Designing a minibinder against restriction endonuclease subunit S

The starting design is a 75-residue helical minibinder that lays its first and third helices against restriction endonuclease subunit S from Bacillota, possibly just one domain of that protein. All structures and outcomes here are computed predictions, not assay results.

Target: MIARLEEICAINMGQSPDSSTYNEDGNGLPFFQGNADFGEIYPAVRMWCSEPTKIAREKDILISVRAPIGALNIANCECCIGRGLAALTVNEDICAQEYLWHALSGKVDELNSKGTGSTFKAINKKTL

Starting design: DDDDFEDLPGEEYRDEYRQFMDAIRELIKGDEPKRERVRRFMRQIRRQIRSEKSPDGKMAFYVRLFIYALLSLNQ

Structure prediction before any mutation:
């Protein structure tokens, strides 16, 4: 059924705010632009946005939608997400966020560990 | 049925669209049952993708397709 993924989580595409609202002074929300902000599990705050556009919630799963695509992190705070990211907001009535996180990250790890699909490994070269 | 790759989300996403489609192809490579499930899902959402006017909205459908292929949730 094509609606099953929609029942598990909502997908919220990032939208970069105007660059005039960016700051390093902590004004507004943490702003994550893309994969470059990702850590092992949680992104590192390097920039803030005083007028956020798209807001991800704490515990949302973040996925890179710009090169390298498919890298995953977890929002550890309420944050603004730019055009390089999408946020997956889990419907906790259907699925635990922790389950979806482990299912997604496990599949990404499996694909990366096989050494096949060189295009996918090249896209997600942060783990290489 | 040749429309899978003709509903581009716009010029600004051309490279990202291509990367997503390449990744999906790699995810289903050598797994005919998974390939058929992903193609069926793609056909089911094709009308929605074509009717979506915004580049971001089109990309959201391709992110769904990627997650679907990653998790193999169609059944």
């Amino acid at each position: 059924m094509i609606a099953r993924l929609e029942e598990i989580c909502a997908i919220n595409m990032g939208q970069s705010p105007d660059s005039s609202t960016y700051n390093e002074d902590g004004n507004g929300l943490p702003f994550f632009q893309g994969n470059a902000d990702f850590g092992e599990i949680y992104p590192a705050v390097r920039m803030w946005c005083s007028e956020p556009t798209k807001i991800a919630r704490e515990k949302d799963i973040l996925i890179s939608v710009r090169a390298p695509i498919g890298a995953l992190n977890i929002a550890n705070c309420e944050c603004c997400i730019g055009r390089g990211l999408a946020a997956l907001t889990v419907n906790e009535d259907i699925c635990a966020q922790e389950y979806l996180w482990h299912a997604l990250s496990g599949k990404v790890d499996e694909l990366n560990s096989k050494g096949t699909g060189s295009t996918f490994k090249a896209i997600n070269k942060k783990t290489l | 049925d040749d429309d899978d790759f003709e509903d581009l989300p716009g010029e600004e996403y051309r490279d990202e669209y291509r990367q997503f489609m390449d990744a999906i192809r790699e995810l289903i490579k050598g797994d005919e049952p998974k390939r058929e499930r992903v193609r069926r899902f793609m056909r089911q959402i094709r009308r929605q993708i074509r009717s979506e006017k915004s580049p971001d909205g089109k990309m959201a459908f391709y992110v769904r397709l990627f997650i679907y292929a990653l998790l193999s949730l169609n059944q």

The binder's third helix sets V63, F66, I67, L70 and L71 against a largely hydrophobic target surface that includes L5, I11, I63, L88 and L104. On its first helix, F20 rests on target V65 and I69, and E16 forms a salt bridge with target R66. Each step mutates the best design so far, called the parent sequence, and is compared with it.

Step 1 combines E12K and I67L. Binder loop residue E12 only grazes target R83, while I67 sits against target L5, L88 and L104. The pair is predicted to boost binding and is kept. K12 makes a backbone hydrogen bond to R83, and L67 keeps the same partners. Leucine suits a helix better than beta-branched isoleucine, which may help, but either mutation could be responsible.

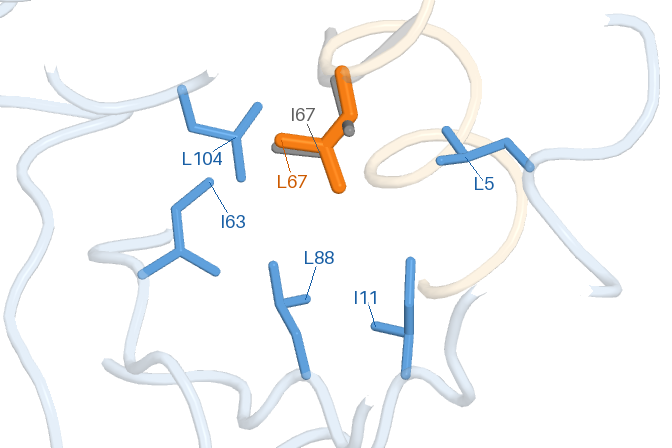
I67L with target L5, I11, I63, L88 and L104; close-ups show the old side chain in gray, the new one in orange and target residues in blue. Each close-up shows one of several predicted models, with close polar atoms joined by dashes; the text goes by what most predictions agree on, which may be fewer bonds.

Step 2 makes K12E and L73R. K12 has its backbone bond to target R83, and L73, in a binder loop, touches target K107 and L111, with a backbone hydrogen bond to K107. The variant scores above the parent sequence and replaces it. E12 keeps the backbone bond, while R73 has no lasting contact. Removing a positive charge near R83 could help, though the contacts don't explain the result.

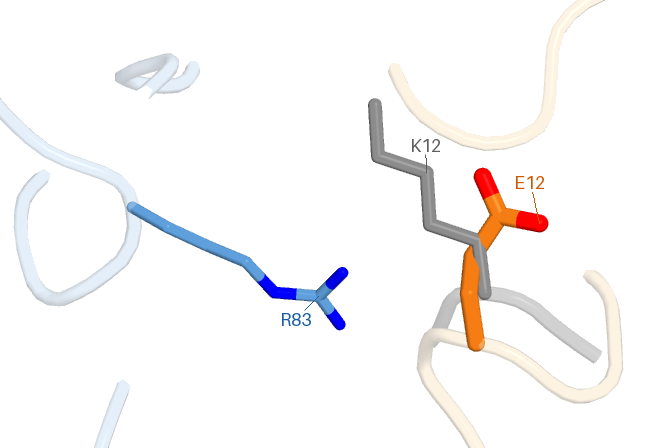
K12E beside target R83.

Step 3 tries D22N, at a first-helix position with no stable target contact, and D56E, where the third helix meets target M13. This is a predicted loss and is dropped. N22 stays uninvolved and E56 still meets M13, but binder Y13 loses M13 and Q19 loses its hydrogen bond to the target's A67 backbone. The longer glutamate may disturb its neighbors.

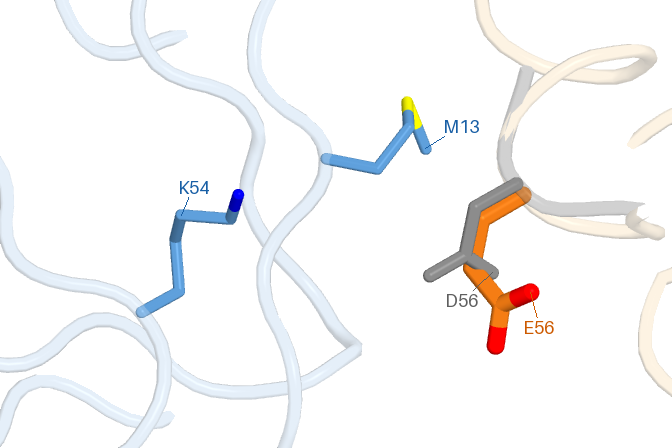
D56E with target M13 and K54.

Step 4 brings Q19A, D22N and F41E. Q19 touches target A67 and I69 and has that backbone bond, D22 is uninvolved, and second-helix F41 just brushes target E6. The result is a better predicted binder, and all three mutations carry forward. A19 retains I69, and E41 forms a salt bridge with target R4. Binder Q44 now hydrogen-bonds to R4, R64 gains a salt bridge to target E6, and E26 reaches target I123. This polar network plausibly explains the gain, though no mutation is isolated.

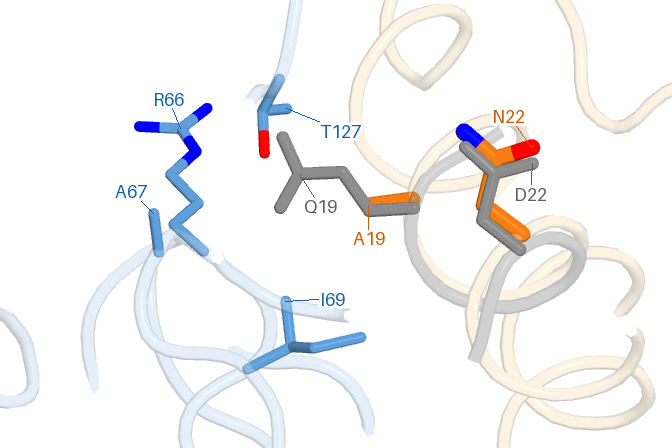
Q19A and D22N with target R66, A67, I69 and T127.

Step 5 pairs Q48R with L70Y. Q48 hardly reaches target E6, and L70 lies against target K107. The variant scores far below the parent sequence. R48 forms a salt bridge with E6, and Y70 contacts target L104 and hydrogen-bonds to its backbone. However, binder A23 and E26 lose target I123, and L27 loses target L111, so the bulky tyrosine may be levering the first helix away.

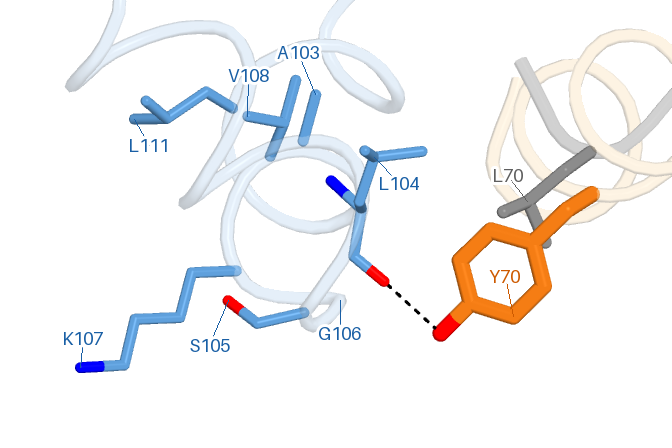
L70Y among target A103 through V108, and L111.

Step 6 makes Y13M, E16K and F66D. Y13 touches target M13, E16 pairs with target R66, and F66 covers target I63 and G70. Predicted binding falls sharply, and the binder can no longer be placed reliably. Lysine facing arginine and aspartate on a hydrophobic patch are both likely liabilities.

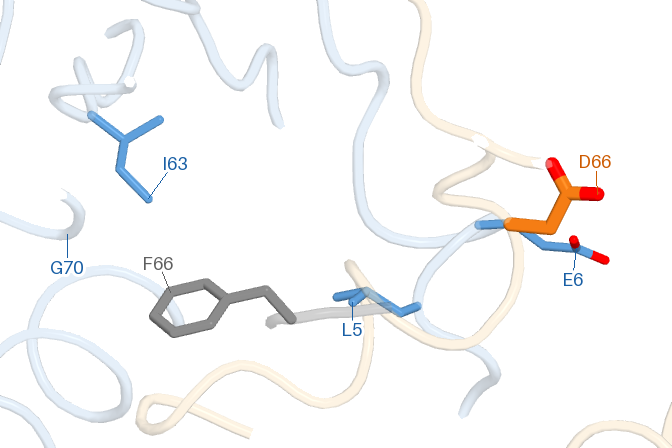
F66D laid onto the earlier pose, with target L5, E6, I63 and G70.

Step 7 tests E16L and R64K. E16 has its salt bridge to target R66, while R64 lies along target L5, E6 and I11 and pairs with E6. The predicted loss is large, again with no trustworthy placement. Leucine cannot make the R66 bridge, and lysine may not reproduce arginine's reach.

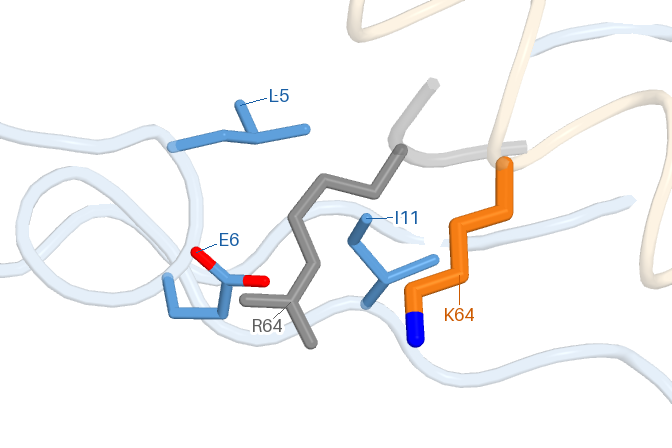
R64K with target L5, E6 and I11.

Step 8 introduces D15W and Q44Y. D15 skims target T127 and L128, and Q44 hydrogen-bonds to target R4. This is a much poorer predicted binder. W15 leans on target K126 and Y44 on R4, but the hydrogen bond is gone, as are binder A23's contact with target I123 and V63's with target M13. Large rings at the rim may unsettle the central packing.

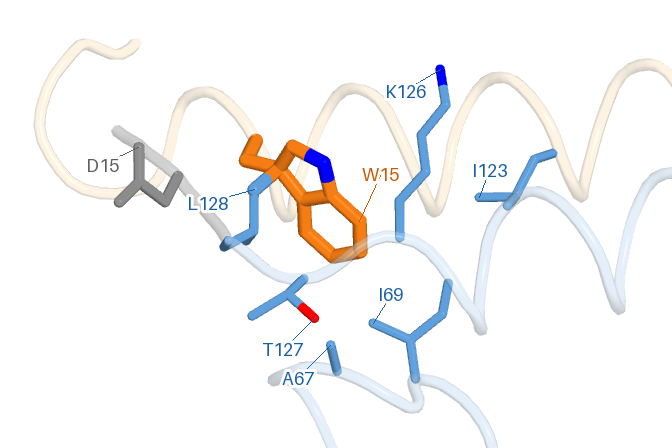
D15W with target A67, I69, I123 and K126 through L128.

Step 9 changes A19S, D56M and A60G. A19 touches target I69, D56 target M13, and A60 target I11 and M13. Together they are predicted to diminish binding greatly. The binder shifts: S19 meets target F120, M56 adds target R83, G60 nearly loses its partners, and the E41 bridge to target R4 breaks. Glycine probably both removes useful packing and weakens the helix.

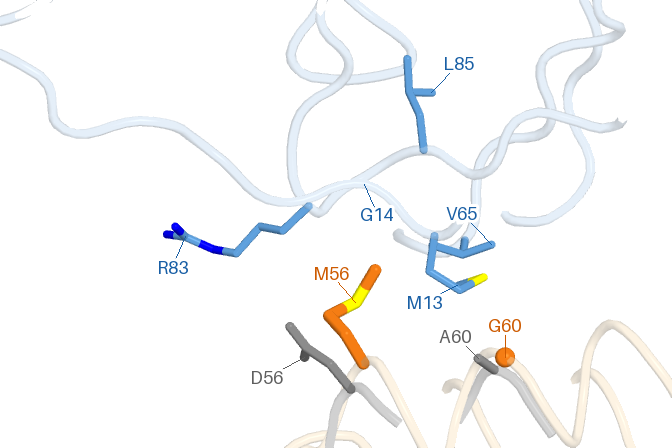
D56M and A60G with target M13, G14, V65, R83 and L85, the old binder laid onto the new pose.

Step 10 is A23L with R64L. A23 sits against target I123, and R64 pairs with target E6 while lying over L5 and I11. The variant scores well below the parent sequence. L23 adds target I69 and F120, and L64 adds target I2, yet the salt bridges to both E6 and R4 vanish. Extra hydrophobic contact apparently fails to replace them.

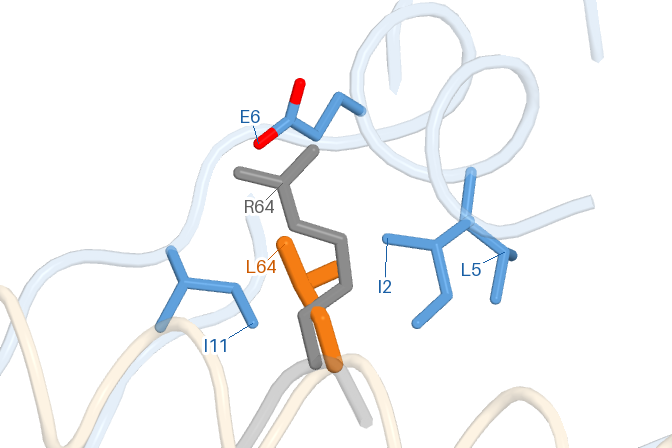
R64L with target I2, L5, E6 and I11.

Step 11 combines E12Y and V63W. E12 has the backbone bond to target R83, and V63 nestles against target I11 and M13. A large predicted loss follows, and the model settles on no dependable arrangement. Tryptophan is probably too big for the valine's space, though tyrosine may contribute.

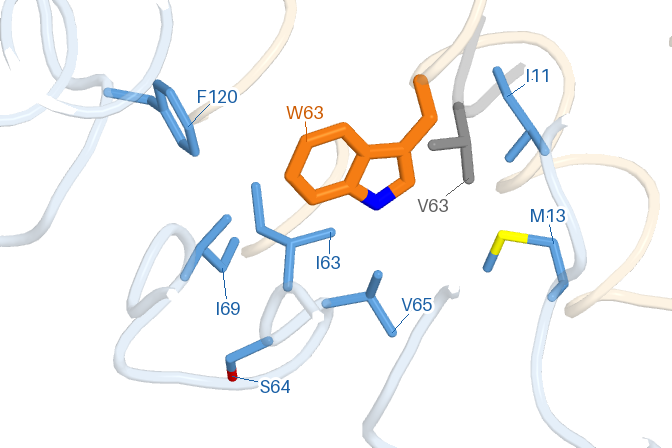
V63W with target I11, M13, I63, S64, V65, I69 and F120.

Step 12 makes E12A, L27R and A60T, at residues touching target R83, L111, and the I11 and M13 pair, respectively. This too is a far poorer predicted binder, with an uncertain position on the target. Arginine against a leucine, or branched threonine in an alanine's space, could each be the cause.

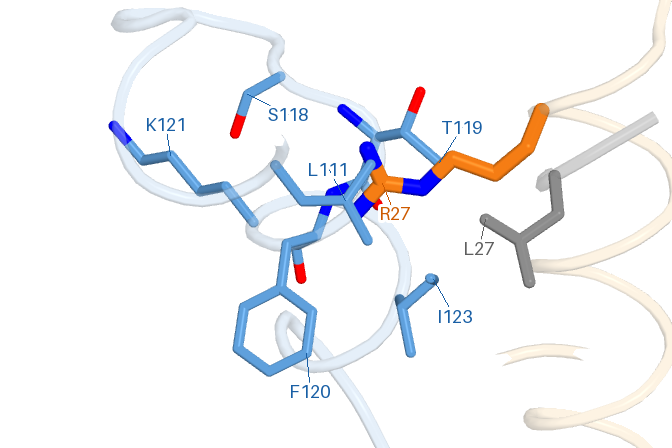
L27R laid onto the earlier pose, with target L111, S118 through K121, and I123.

Step 13 tries A23V and L67V. A23 contacts target I123, while L67 spans target L5, L88 and L104. The pair is predicted to diminish binding severely. V23 moves to target F120, V67 no longer reaches L104, and binder R64 ends up near the like-charged target R4. Valine looks too short at 67, where isoleucine and leucine both span the patch.

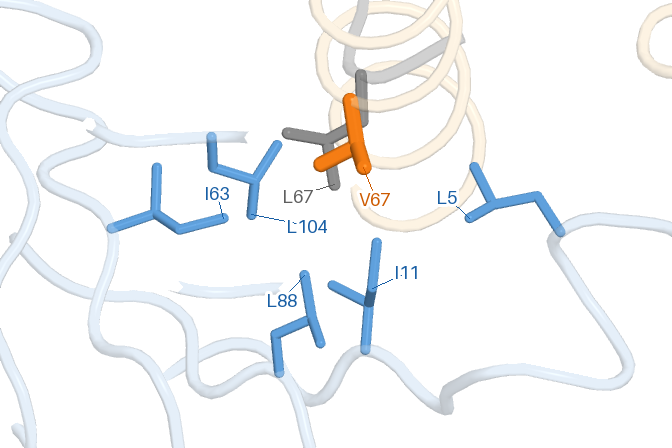
L67V with target L5, I11, I63, L88 and L104.

Step 14 pairs P33R, at a second-helix position clear of the target, with Q48K, where glutamine grazes target E6. Predicted binding is essentially unchanged, so the parent sequence stays. R33 finds no partner, and K48 forms a salt bridge with E6 to no evident benefit. That a positive charge is tolerated here makes L70Y the likelier culprit in step 5.

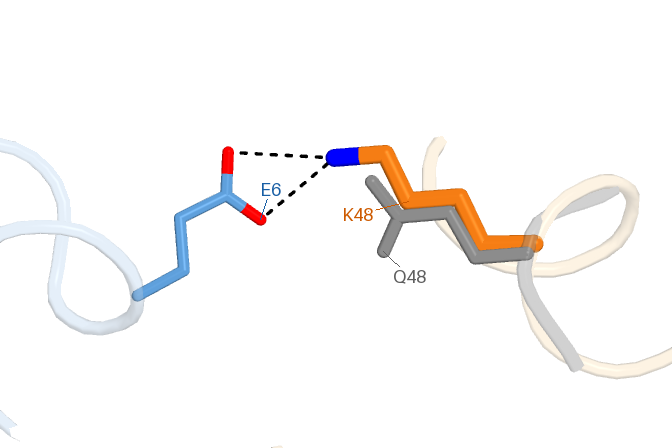
Q48K beside target E6.

Step 15 brings R18D and R64Q. R18 just brushes target L128, and R64 has its packing and its bridge to target E6. The variant scores far below the parent sequence. D18 makes no lasting contact, Q64 keeps only target I11, and the binder shifts, leaving its E41 near E6 and its R73 near target K107, both like-charge pairings. Every variant replacing R64 has fared badly, although each carries another mutation.

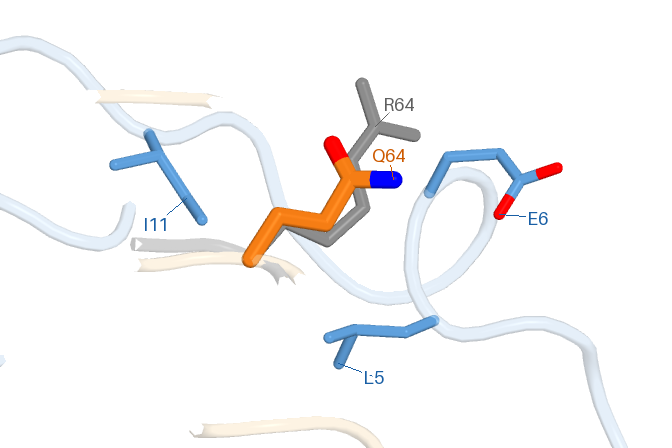
R64Q with target L5, E6 and I11.

Step 16 makes E12D and L27M, where the old residues contact target R83 and L111, respectively. It scores about level with the parent sequence and is not kept. D12 preserves the backbone bond, M27 preserves the L111 contact, and binder F66 gains target F120. Both positions seem to accept similar chemistry.

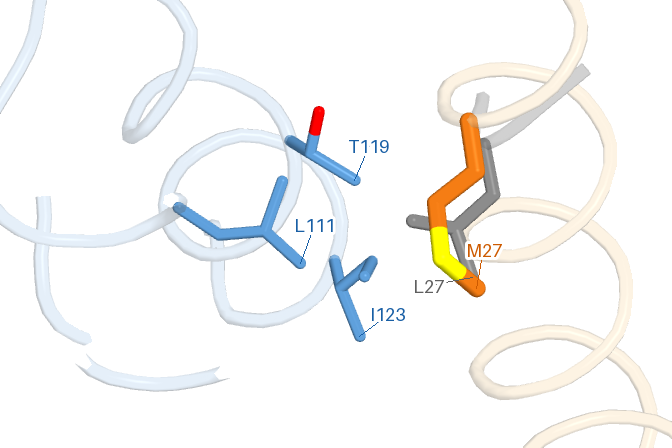
L27M with target L111, T119 and I123.

Step 17 combines A23E, L27M and A60F. A23 rests on target I123, L27 on target L111, and A60 on target I11 and M13. The outcome is a large predicted loss. F60 keeps its partners, but the binder shifts, E23 and M27 lose steady contact, and E12's bond to target R83 disappears. Since L27M was tolerated before, the enlarged alanine positions are the likelier cause.

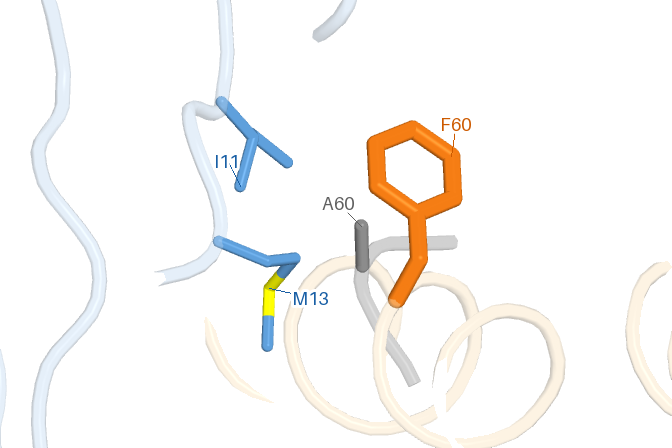
A60F with target I11 and M13.

Step 18 tests F20N with L27M. F20 covers target V65 and I69, and L27 touches target L111. Predicted binding drops steeply, and no reliable complex emerges. Given step 16, the probable cause is putting a small polar amide where a ring covered hydrophobic surface.

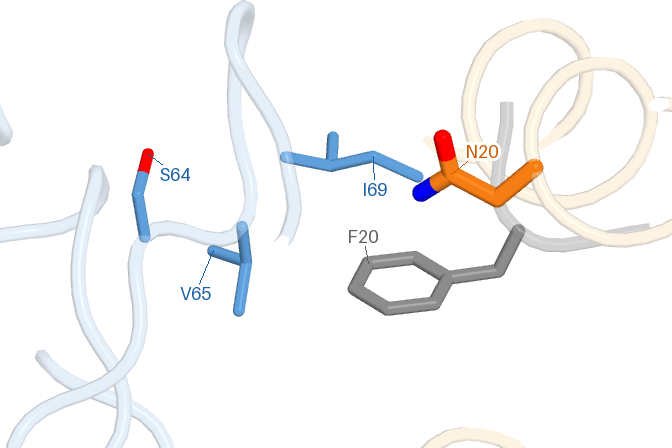
F20N laid onto the earlier pose, with target S64, V65 and I69.

Step 19 makes D15E and Q48F. D15 skims target T127 and L128, and Q48 skims target E6. This is a much poorer predicted binder. Neither new residue holds a target contact, and binder E26 loses target I123. These small changes don't account for so large a drop.

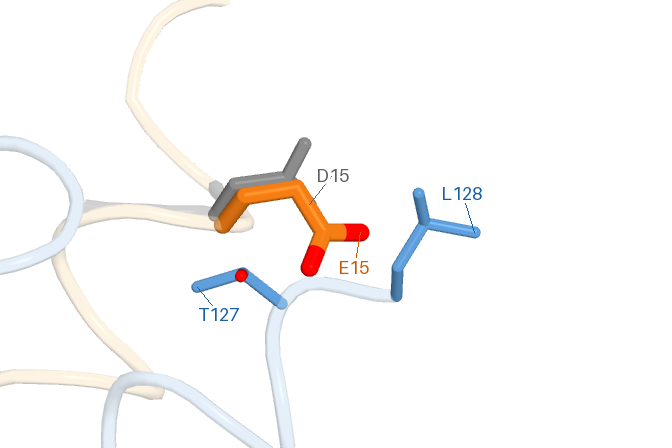
D15E with target T127 and L128.

The best design overall comes from step 4 and carries Q19A, D22N, F41E, I67L and L73R. It is a far better predicted binder than the start, with a confidently modelled interface.

Final design: DDDDFEDLPGEEYRDEYRAFMNAIRELIKGDEPKRERVRREMRQIRRQIRSEKSPDGKMAFYVRLFLYALLSRNQ

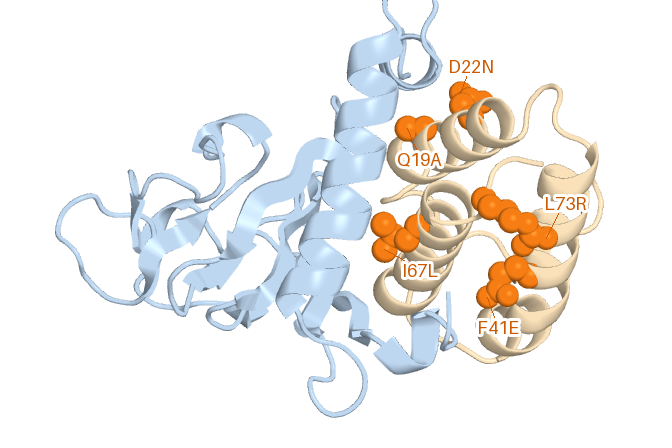
The final complex, target pale blue and binder pale orange, with side chains that differ from the start as orange spheres.

For this target, the predictions favor a closely fitted hydrophobic center. That means leucine at binder 67 spanning target L5, L88 and L104, phenylalanines at 20 and 66, valine at 63, leucines at 70 and 71, and leucine or methionine at 27 against target L111. Alanine is favored at 23 and 60, facing target I123 and the I11 and M13 pair. Around that center they favor complementary polar partners: E16 for target R66, R64 for target E6, and E41 and Q44 for target R4.

The predictions disfavor charged or polar residues on the hydrophobic patches, bulkier side chains in the snug positions, new aromatics at the rim, and giving up the established salt bridges for extra packing. Because the mutations came in groups, these single-position preferences remain inferences.